Mutational analysis of a nanobody designed against a TetR family regulator

The target is a TetR family transcriptional regulator C-terminal domain-containing protein from an unclassified Streptomyces.

Target sequence: MFYGTLDAEAPDPLRLFQLMVDHAEFNVTQPGLAQMYALLAAEACNEEHPAHAYFRDRYDRVVGFIERCLRHGVANGALRQGIDCNAVAREILAVSDGFQLQWGLSGGHWDMPGALRGYLDRLARTLTTDGRGLAVDS

Starting nanobody, numbered sequentially along the chain: QVQLQESGGGLVQAGGSLRLSCAASGSIESFISIGWYRQAPGKQRELVAVIKPSKIEYADSVKGRFTISRDNAKNTVYLQMDSLRPEDTAVYYCNAFRFLDDVTDYWGQGTQVTVSS

Predicted starting complex, target first:
């Protein structure tokens, strides 16, 4: 009866991409929290920062989760063979972080979730075996 | 760790109504999205209804018949299902997504809805 058993399966990659857009939409409603995380993560790049291990481990877990979803899509034929899933996962997170930074610097005057959706849609079209994207049918 | 518990499933005649509940063990205000999926025998799990930060989305097959809502004080999400059809027969799952320290995708165990003709 516990959700933990269902949590063992990685979501399909296009569902993951939609969830990341949803997360971006949530972040623009929580600007203080999002800005706080961005600031702390940048400072924590210093190995002596008390939060260094926390942010390092968090980034490893998030990259690992994205990578696992991509590998699941490759294994079930939704995504093409030959994808460097770790590299793609890191790219996705890097773009998401970069867009969050640009949004913060804009004073919230940029459609960051829409930009992220556009990026993930284009990426999906290069990864999927049938060339489909994130679009309306996601 | 969050637990999702569905209730309200059962057997109902075509044209009837059911209300499903999903009780969360913690605040549902922290979830980025929360909603319902269903899976009929031999079919893939499909979206039914989801509350997102900027909108509520419904599958085309249930628009106008199903209504999702939430009660933050009770940490509960509801699916009101009206004008039920035999094609709505499925196991209905509560799903919630949160992105804090981890990307976490929570699922309930499911509740059976059976619509008889």
């Amino acid at each position: 009866m516990f959700y933990g058993t269902l949590d063992a399966e990685a979501p399909d990659p296009l569902r993951l991409f939609q969830l990341m857009v949803d997360h971006a939409e949530f972040n623009v409603t929580q600007p203080g929290l999002a800005q706080m995380y961005a600031l702390l993560a940048a400072e924590a790049c210093n190995e002596e920062h008390p939060a260094h291990a926390y942010f390092r481990d968090r980034y490893d877990r998030v990259v690992g989760f994205i990578e696992r979803c991509l590998r699941h899509g490759v294994a079930n034929g939704a995504l093409r063979q030959g994808i460097d899933c770790n590299a793609v996962a890191r790219e996705i997170l890097a773009v998401s972080d970069g867009f969050q930074l640009q949004w913060g610097l804009s004073g919230g005057h940029w459609d960051m979730p829409g930009a992220l959706r556009g990026y993930l849609d284009r990426l999906a079209r290069t990864l999927t075996t049938d060339g489909r994207g994130l679009a309306v049918d996601s | 760790q969050v637990q999702l518990q569905e209730s309200g499933g059962g057997l109902v005649q075509a044209g009837g109504s059911l209300r499903l509940s999903c009780a969360a063990s913690g605040s549902i205000e922290s979830f980025i999205s929360i909603g319902w999926y269903r899976q009929a025998p031999g079919k893939q799990r499909e979206l039914v209804a989801v509350i997102k930060p900027s909108k509520i989305e419904y599958a085309d097959s249930v628009k106008g018949r199903f209504t999702i809502s939430r009660d933050n004080a009770k940490n509960t999400v509801y699916l009101q299902m009206d004008s039920l059809r035999p094609e709505d027969t499925a196991v209905y799952y509560c799903n919630a997504f949160r992105f804090l320290d981890d990307v976490t995708d929570y699922w309930g165990q499911g509740t059976q809805v059976t619509v008889s003709s």

All structures and effects on binding described here are computed predictions, and none is an experimental result.

The first step, p.Phe97Met in the nanobody's CDR3, is predicted to diminish binding. It replaces an aromatic ring with a flexible chain, but neither version has a reliably modelled position on the target, so contacts cannot explain the loss. The starting sequence remains the working design.

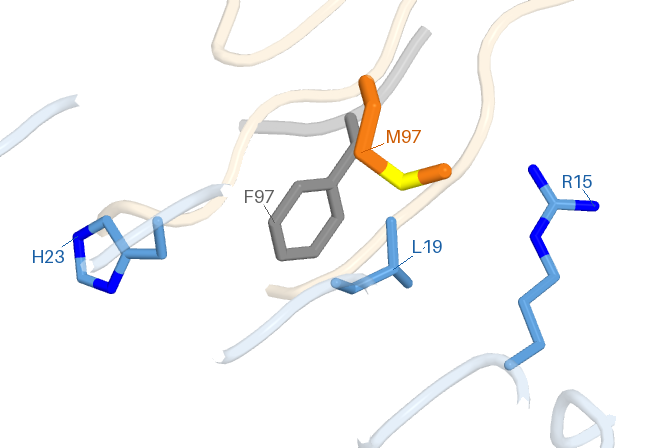
The site of p.Phe97Met near target Arg15, Leu19 and His23, with the old side chain in gray, the new in orange and target residues in blue. Only one of the repeated predictions is pictured each time, with dashes for its possible hydrogen bonds; the discussion ignores those that don't recur across predictions.

Combining p.Ser54Tyr in CDR2 with p.Asp101Tyr and p.Asp102Lys in CDR3 is also predicted to diminish binding. CDR3 loses acidic groups and gains a basic one, but the placement stays uncertain and no single mutation can be blamed. The set is discarded.

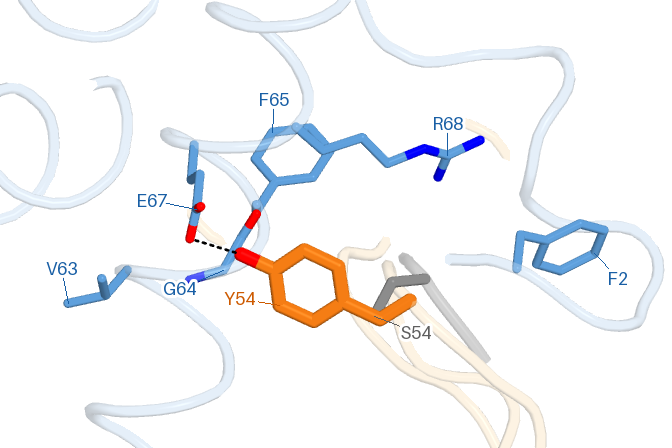
The p.Ser54Tyr substitution, with the old binder overlaid on the new pose, near target Phe65, Glu67 and Arg68.

Step three joins p.Phe31Arg and p.Ile32Tyr in CDR1 with p.Val103Gln in CDR3, and predicted binding diminishes. Hydrophobic side chains give way to more polar ones, with no dependable interface to show which change matters. None is kept.

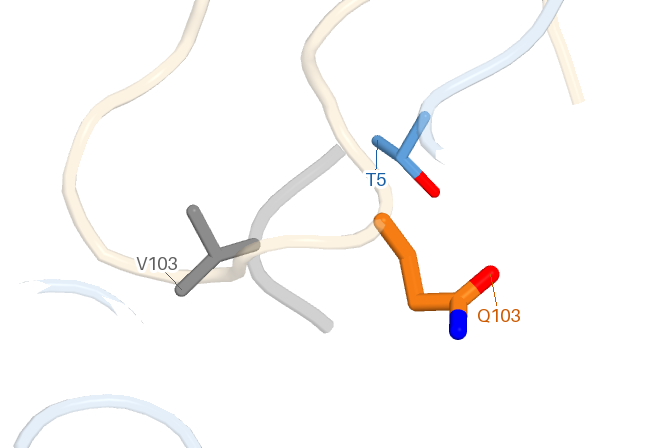
The p.Val103Gln substitution, with the old binder overlaid on the new pose, near target Thr5.

In CDR3, p.Phe99Ile is predicted to diminish binding. Isoleucine is hydrophobic but lacks the flat ring, which may matter here, although the complex is too uncertain to confirm it. Phe99 stays.

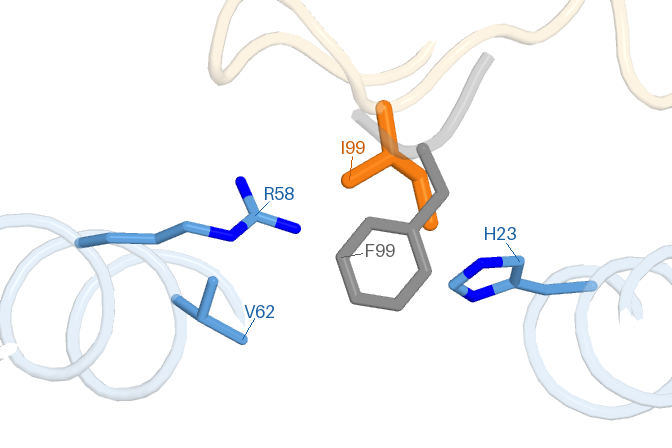
Position 99 with p.Phe99Ile, beside target His23, Arg58 and Val62.

Together, p.Phe31Ile and p.Ile32Val in CDR1 and p.Leu100Thr in CDR3 leave predicted binding essentially unchanged. Each side chain becomes smaller, and the nanobody still finds no convincing pose. The working design is unaltered.

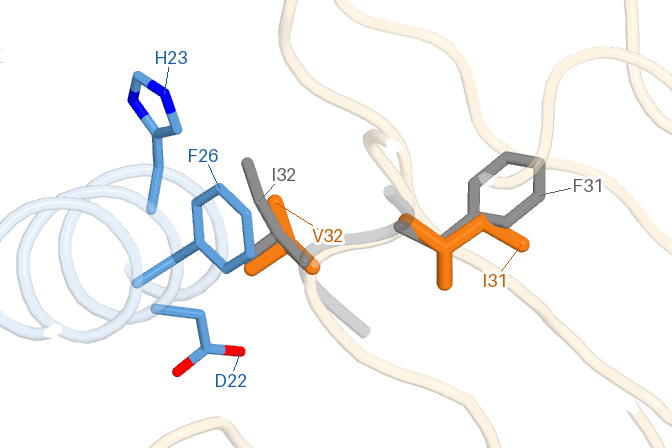
The p.Ile32Val and p.Phe31Ile substitutions, with target Asp22, His23 and Phe26.

The CDR3 mutations p.Phe99Leu, p.Asp102Arg and p.Tyr106Leu are jointly predicted to diminish binding, and are dropped. They remove aromatic rings and reverse a charge, but without a trustworthy pose the cause remains open.

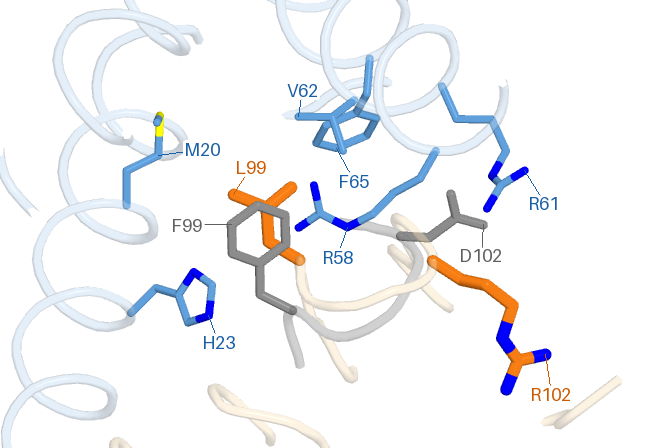
The p.Phe99Leu and p.Asp102Arg substitutions, with target His23, Arg58, Arg61 and Val62.

Step seven, p.Phe99Trp, is predicted to boost binding greatly. The nanobody now adopts a well-defined pose, in which Trp99 lies against target Met20, His23 and Val62. The broad indole probably covers this largely nonpolar patch more fully than phenylalanine or isoleucine can, anchoring CDR3. Trp99 enters the working design.

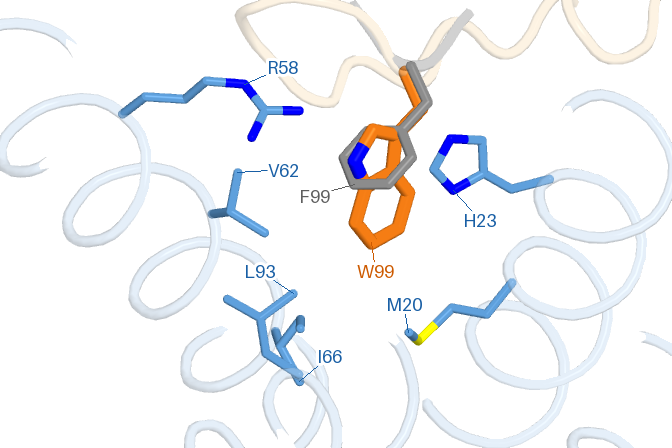
Position 99 with p.Phe99Trp, among target Met20, His23, Val62 and Leu93.

At the adjacent position, p.Leu100Val is predicted to diminish binding. Both residues hydrogen bond through their backbone to target Arg58, but the pose shifts. Nanobody Pro53 and Asp105 lose their packing against target Asp22 and Pro11, respectively, while nanobody Gln3 meets target Tyr3. Valine branches close to the backbone and may alter how the loop sits. Leu100 is retained.

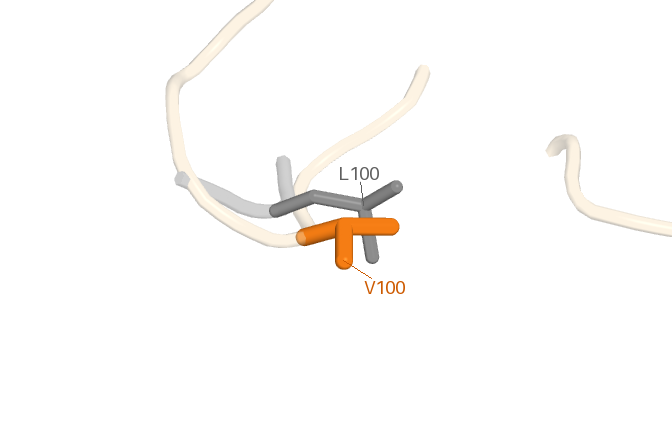
Position 100 with p.Leu100Val, where no target residue is near enough to be drawn.

A boost in binding is predicted for p.Ile32Val, now made alone in CDR1. Valine rests against target Asp22, His23 and Phe26, just as isoleucine does, so the contacts do not account for the gain. The shorter side chain may simply fit this helical surface more comfortably. Val32 is carried forward.

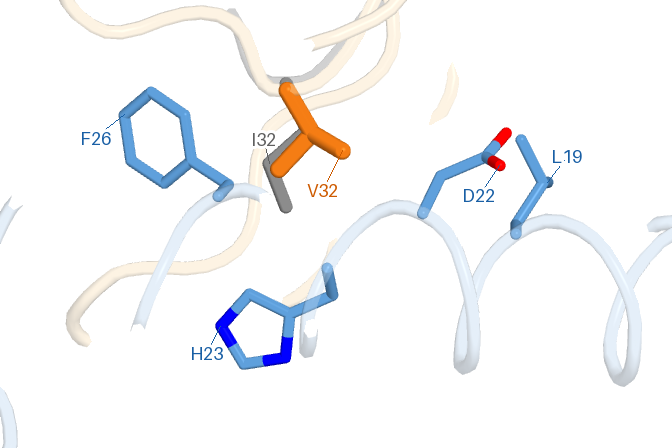
Position 32 with p.Ile32Val, facing target Leu19, Asp22, His23 and Phe26.

Step ten combines p.Glu29Asp in CDR1 with p.Trp99Ile and p.Leu100Gly, and is predicted to diminish binding sharply. The defined pose disappears. Nanobody Glu29 only grazes target Phe26 and Gln30 beforehand, and Leu100 bonds through its backbone, whereas Trp99 supplies side-chain packing. Loss of the indole is therefore the likeliest cause, though this step does not isolate it. The set is rejected.

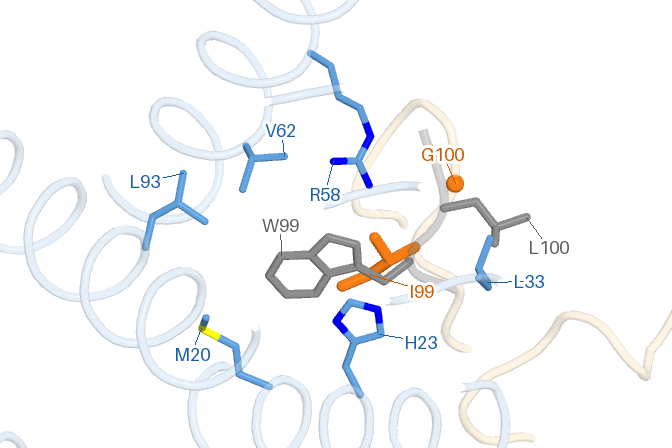
The p.Trp99Ile and p.Leu100Gly substitutions, with target Met20, His23, Arg58 and Val62.

With p.Ser30Gly and p.Phe31Ile in CDR1, together with p.Leu100Gly, little change in binding is predicted. Position 30 gives up a marginal contact with target Phe26, which Ile31 brushes as lightly as Phe31 does. Gly100 keeps the backbone hydrogen bond to target Arg58, and nanobody Tyr37 gains packing against target Arg15. The leucine side chain thus seems dispensable in this combination, which strengthens the case against Ile99 in the preceding step. These mutations are not adopted.

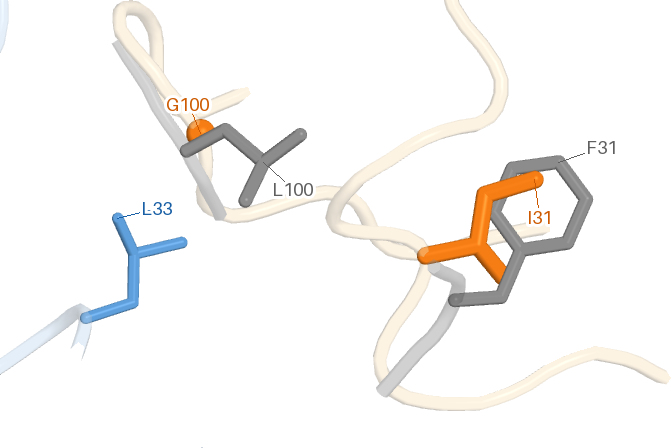
The p.Leu100Gly and p.Phe31Ile substitutions, with target Leu33.

Binding is predicted to diminish greatly with p.Phe31Thr, p.Leu100Gln and p.Tyr106Leu, which are not kept. The pose becomes unreliable even though Trp99 is present. The old contacts offer little explanation: nanobody Phe31 only skims target Phe26, Leu100 binds target Arg58 through its backbone, and Tyr106 has no persistent partner. An effect on loop conformation is possible, but cannot be assigned to one mutation.

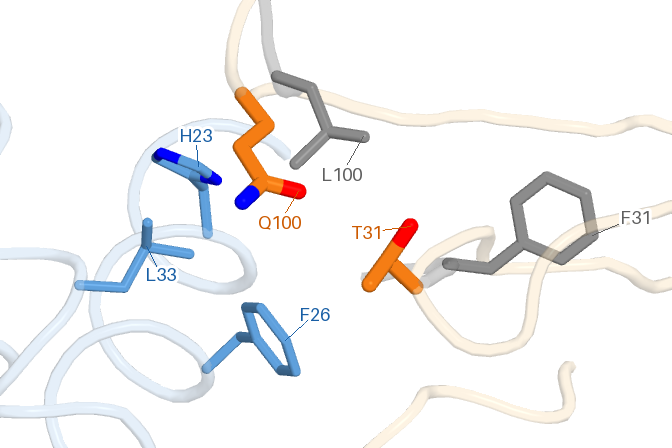
The p.Leu100Gln and p.Phe31Thr substitutions, with target His23, Phe26 and Leu33.

Step thirteen, p.Val103Ile in CDR3, has no appreciable effect on predicted binding. Either side chain sits against the hydrophobic target residues Val62 and Phe65. Nanobody Trp99 gains contact with target Leu93, while Asp101 loses a backbone hydrogen bond to target Arg61 and Asp105 loses packing with target Pro11. These changes may offset one another, and Val103 stays.

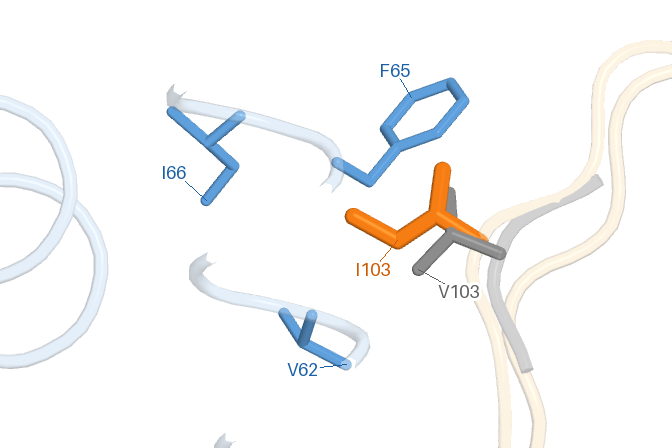
Position 103 with p.Val103Ile, beside target Val62, Phe65 and Ile66.

The combination of p.Glu29Asp, p.Ser54Arg and p.Thr104Gly is predicted to boost binding. In CDR2, the hydrogen bond from Ser54 to target Glu25 becomes a salt bridge from Arg54, whose longer chain also lies against target Thr29. Nanobody Asp29 only grazes target Phe26, and Gly104 in CDR3 lightly meets target Phe65, where threonine has no stable contact. Nanobody Asp101 gains a hydrogen bond to target Tyr54 and loses a backbone bond to target Arg58, while Pro53 loses its packing with target Asp22. Arg54 is a plausible contributor, but its share is not isolated. All three mutations join the working design.

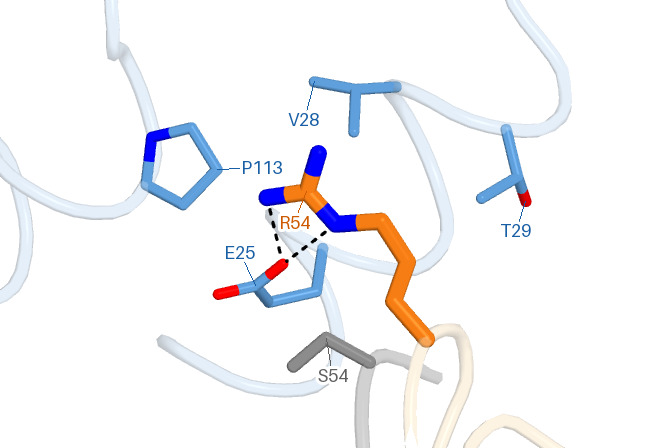
Position 54 with p.Ser54Arg, near target Glu25, Val28, Thr29 and Pro113.

Predicted binding is about the same after p.Asp29Ala in CDR1. Both residues make only glancing contact with target Phe26, suggesting that the charge at this peripheral position contributes little. Nanobody Asp102 loses packing against target Arg61 without evident cost. Asp29 is retained.

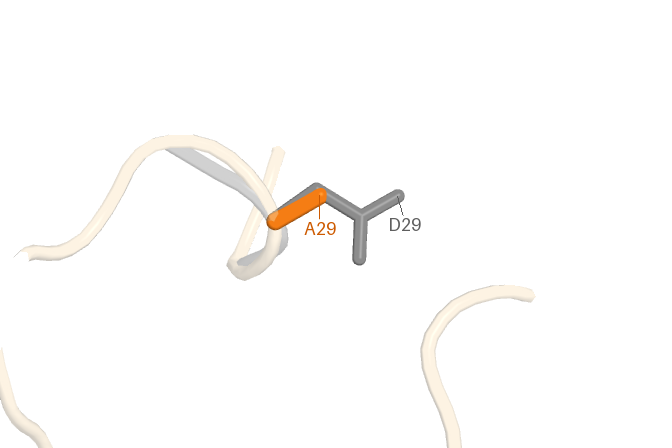
Position 29 with p.Asp29Ala, where no target residue lies close enough to be shown.

In step sixteen, p.Asp105Ser in CDR3 is predicted to diminish binding. Aspartate forms a salt bridge with target Arg15 and lies against target Pro11 and Leu19. Serine keeps the Pro11 contact but loses Leu19 and offers Arg15 only a hydrogen bond. Nanobody Asp102 also loses its salt bridge and packing with target Arg61, while Phe97 gains contact with target Phe65. Weaker charge pairing with these arginines probably explains the decline, and Asp105 stays.

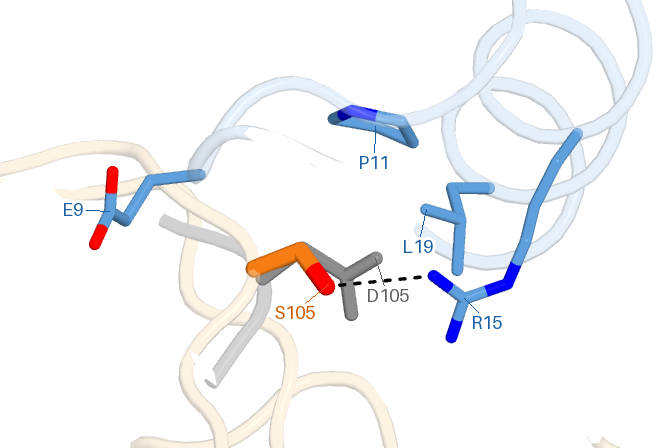
Position 105 with p.Asp105Ser, near target Glu9, Pro11, Arg15 and Leu19.

The CDR2 mutation p.Arg54Phe is predicted to leave binding much as it is. The salt bridge to target Glu25 gives way to ring packing against target Glu25, Val28 and Thr29, and nanobody Asp101 loses its hydrogen bond to target Tyr54. Surface coverage can apparently substitute for charge pairing at this site. The working design keeps Arg54.

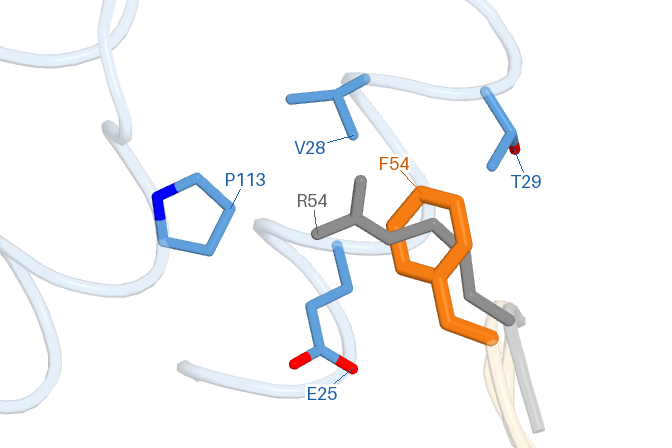
Position 54 with p.Arg54Phe, near target Glu25, Val28, Thr29 and Pro113.

At the base of CDR3, p.Asn95Trp is predicted to diminish binding severely. Asparagine hydrogen bonds to target Arg15, whereas tryptophan presses against target Arg15 and Leu19 without that bond. Nanobody Tyr106 gains contact with target Tyr3, but Asp101 loses its hydrogen bond to target Tyr54, and Asp102 and Asp105 lose packing with target Arg61 and Pro11, respectively. The bulky ring probably both removes a polar partner and displaces the loop. Asn95 is retained.

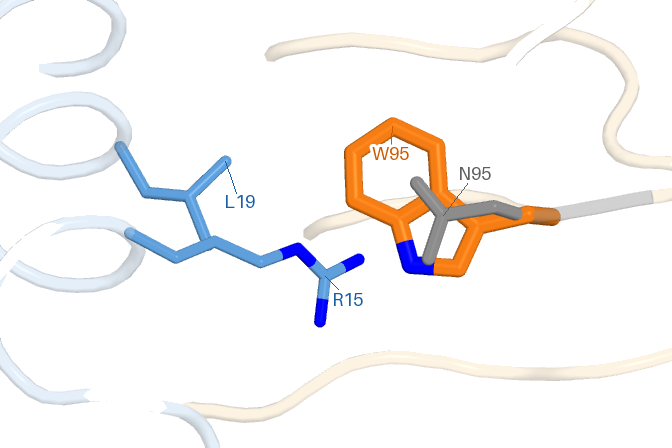
Position 95 with p.Asn95Trp, beside target Arg15 and Leu19.

The best design overall is the one from step fourteen, carrying p.Glu29Asp, p.Ile32Val, p.Ser54Arg, p.Phe99Trp and p.Thr104Gly. It has a confidently modelled interface and is predicted to bind far better than the starting nanobody.

Final sequence: QVQLQESGGGLVQAGGSLRLSCAASGSIDSFVSIGWYRQAPGKQRELVAVIKPRKIEYADSVKGRFTISRDNAKNTVYLQMDSLRPEDTAVYYCNAFRWLDDVGDYWGQGTQVTVSS

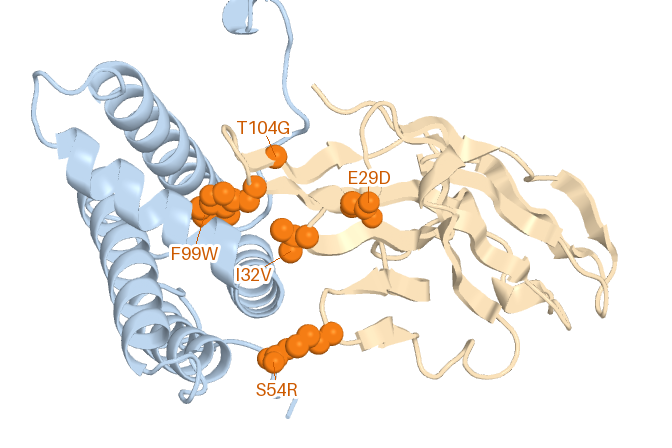
The whole final complex, with the target in pale blue, the nanobody in pale orange and side chains that differ from the start as orange spheres.

Against this target, the predictions favor above all a large aromatic residue at nanobody position 99, with tryptophan covering target Met20, His23 and Val62. Compact hydrophobic residues suit the surrounding sites: valine at position 32 against target Asp22, His23 and Phe26, and valine or isoleucine at position 103 against target Val62 and Phe65. Nanobody Phe97 adds packing against target Leu19.

The target's arginines favor polar and acidic partners. Target Arg15 pairs with nanobody Asp105 and hydrogen bonds to Asn95 and framework Tyr37. Target Arg61 pairs with nanobody Asp102, and target Arg58 binds the backbone at position 100. In CDR2, Lys52 and Lys55 form salt bridges with target Asp22 and Asp137, respectively, although neither lysine is tested by mutation. Position 54 accepts either arginine or phenylalanine beside target Glu25 and Thr29, and position 29 tolerates losing its charge.

The predictions argue against shrinking position 99, placing a bulky ring at position 95, removing the charge at position 105 or putting valine at position 100. They also counsel caution in changing several loop residues together, since the modelled pose can be lost even when those side chains make little contact with the target.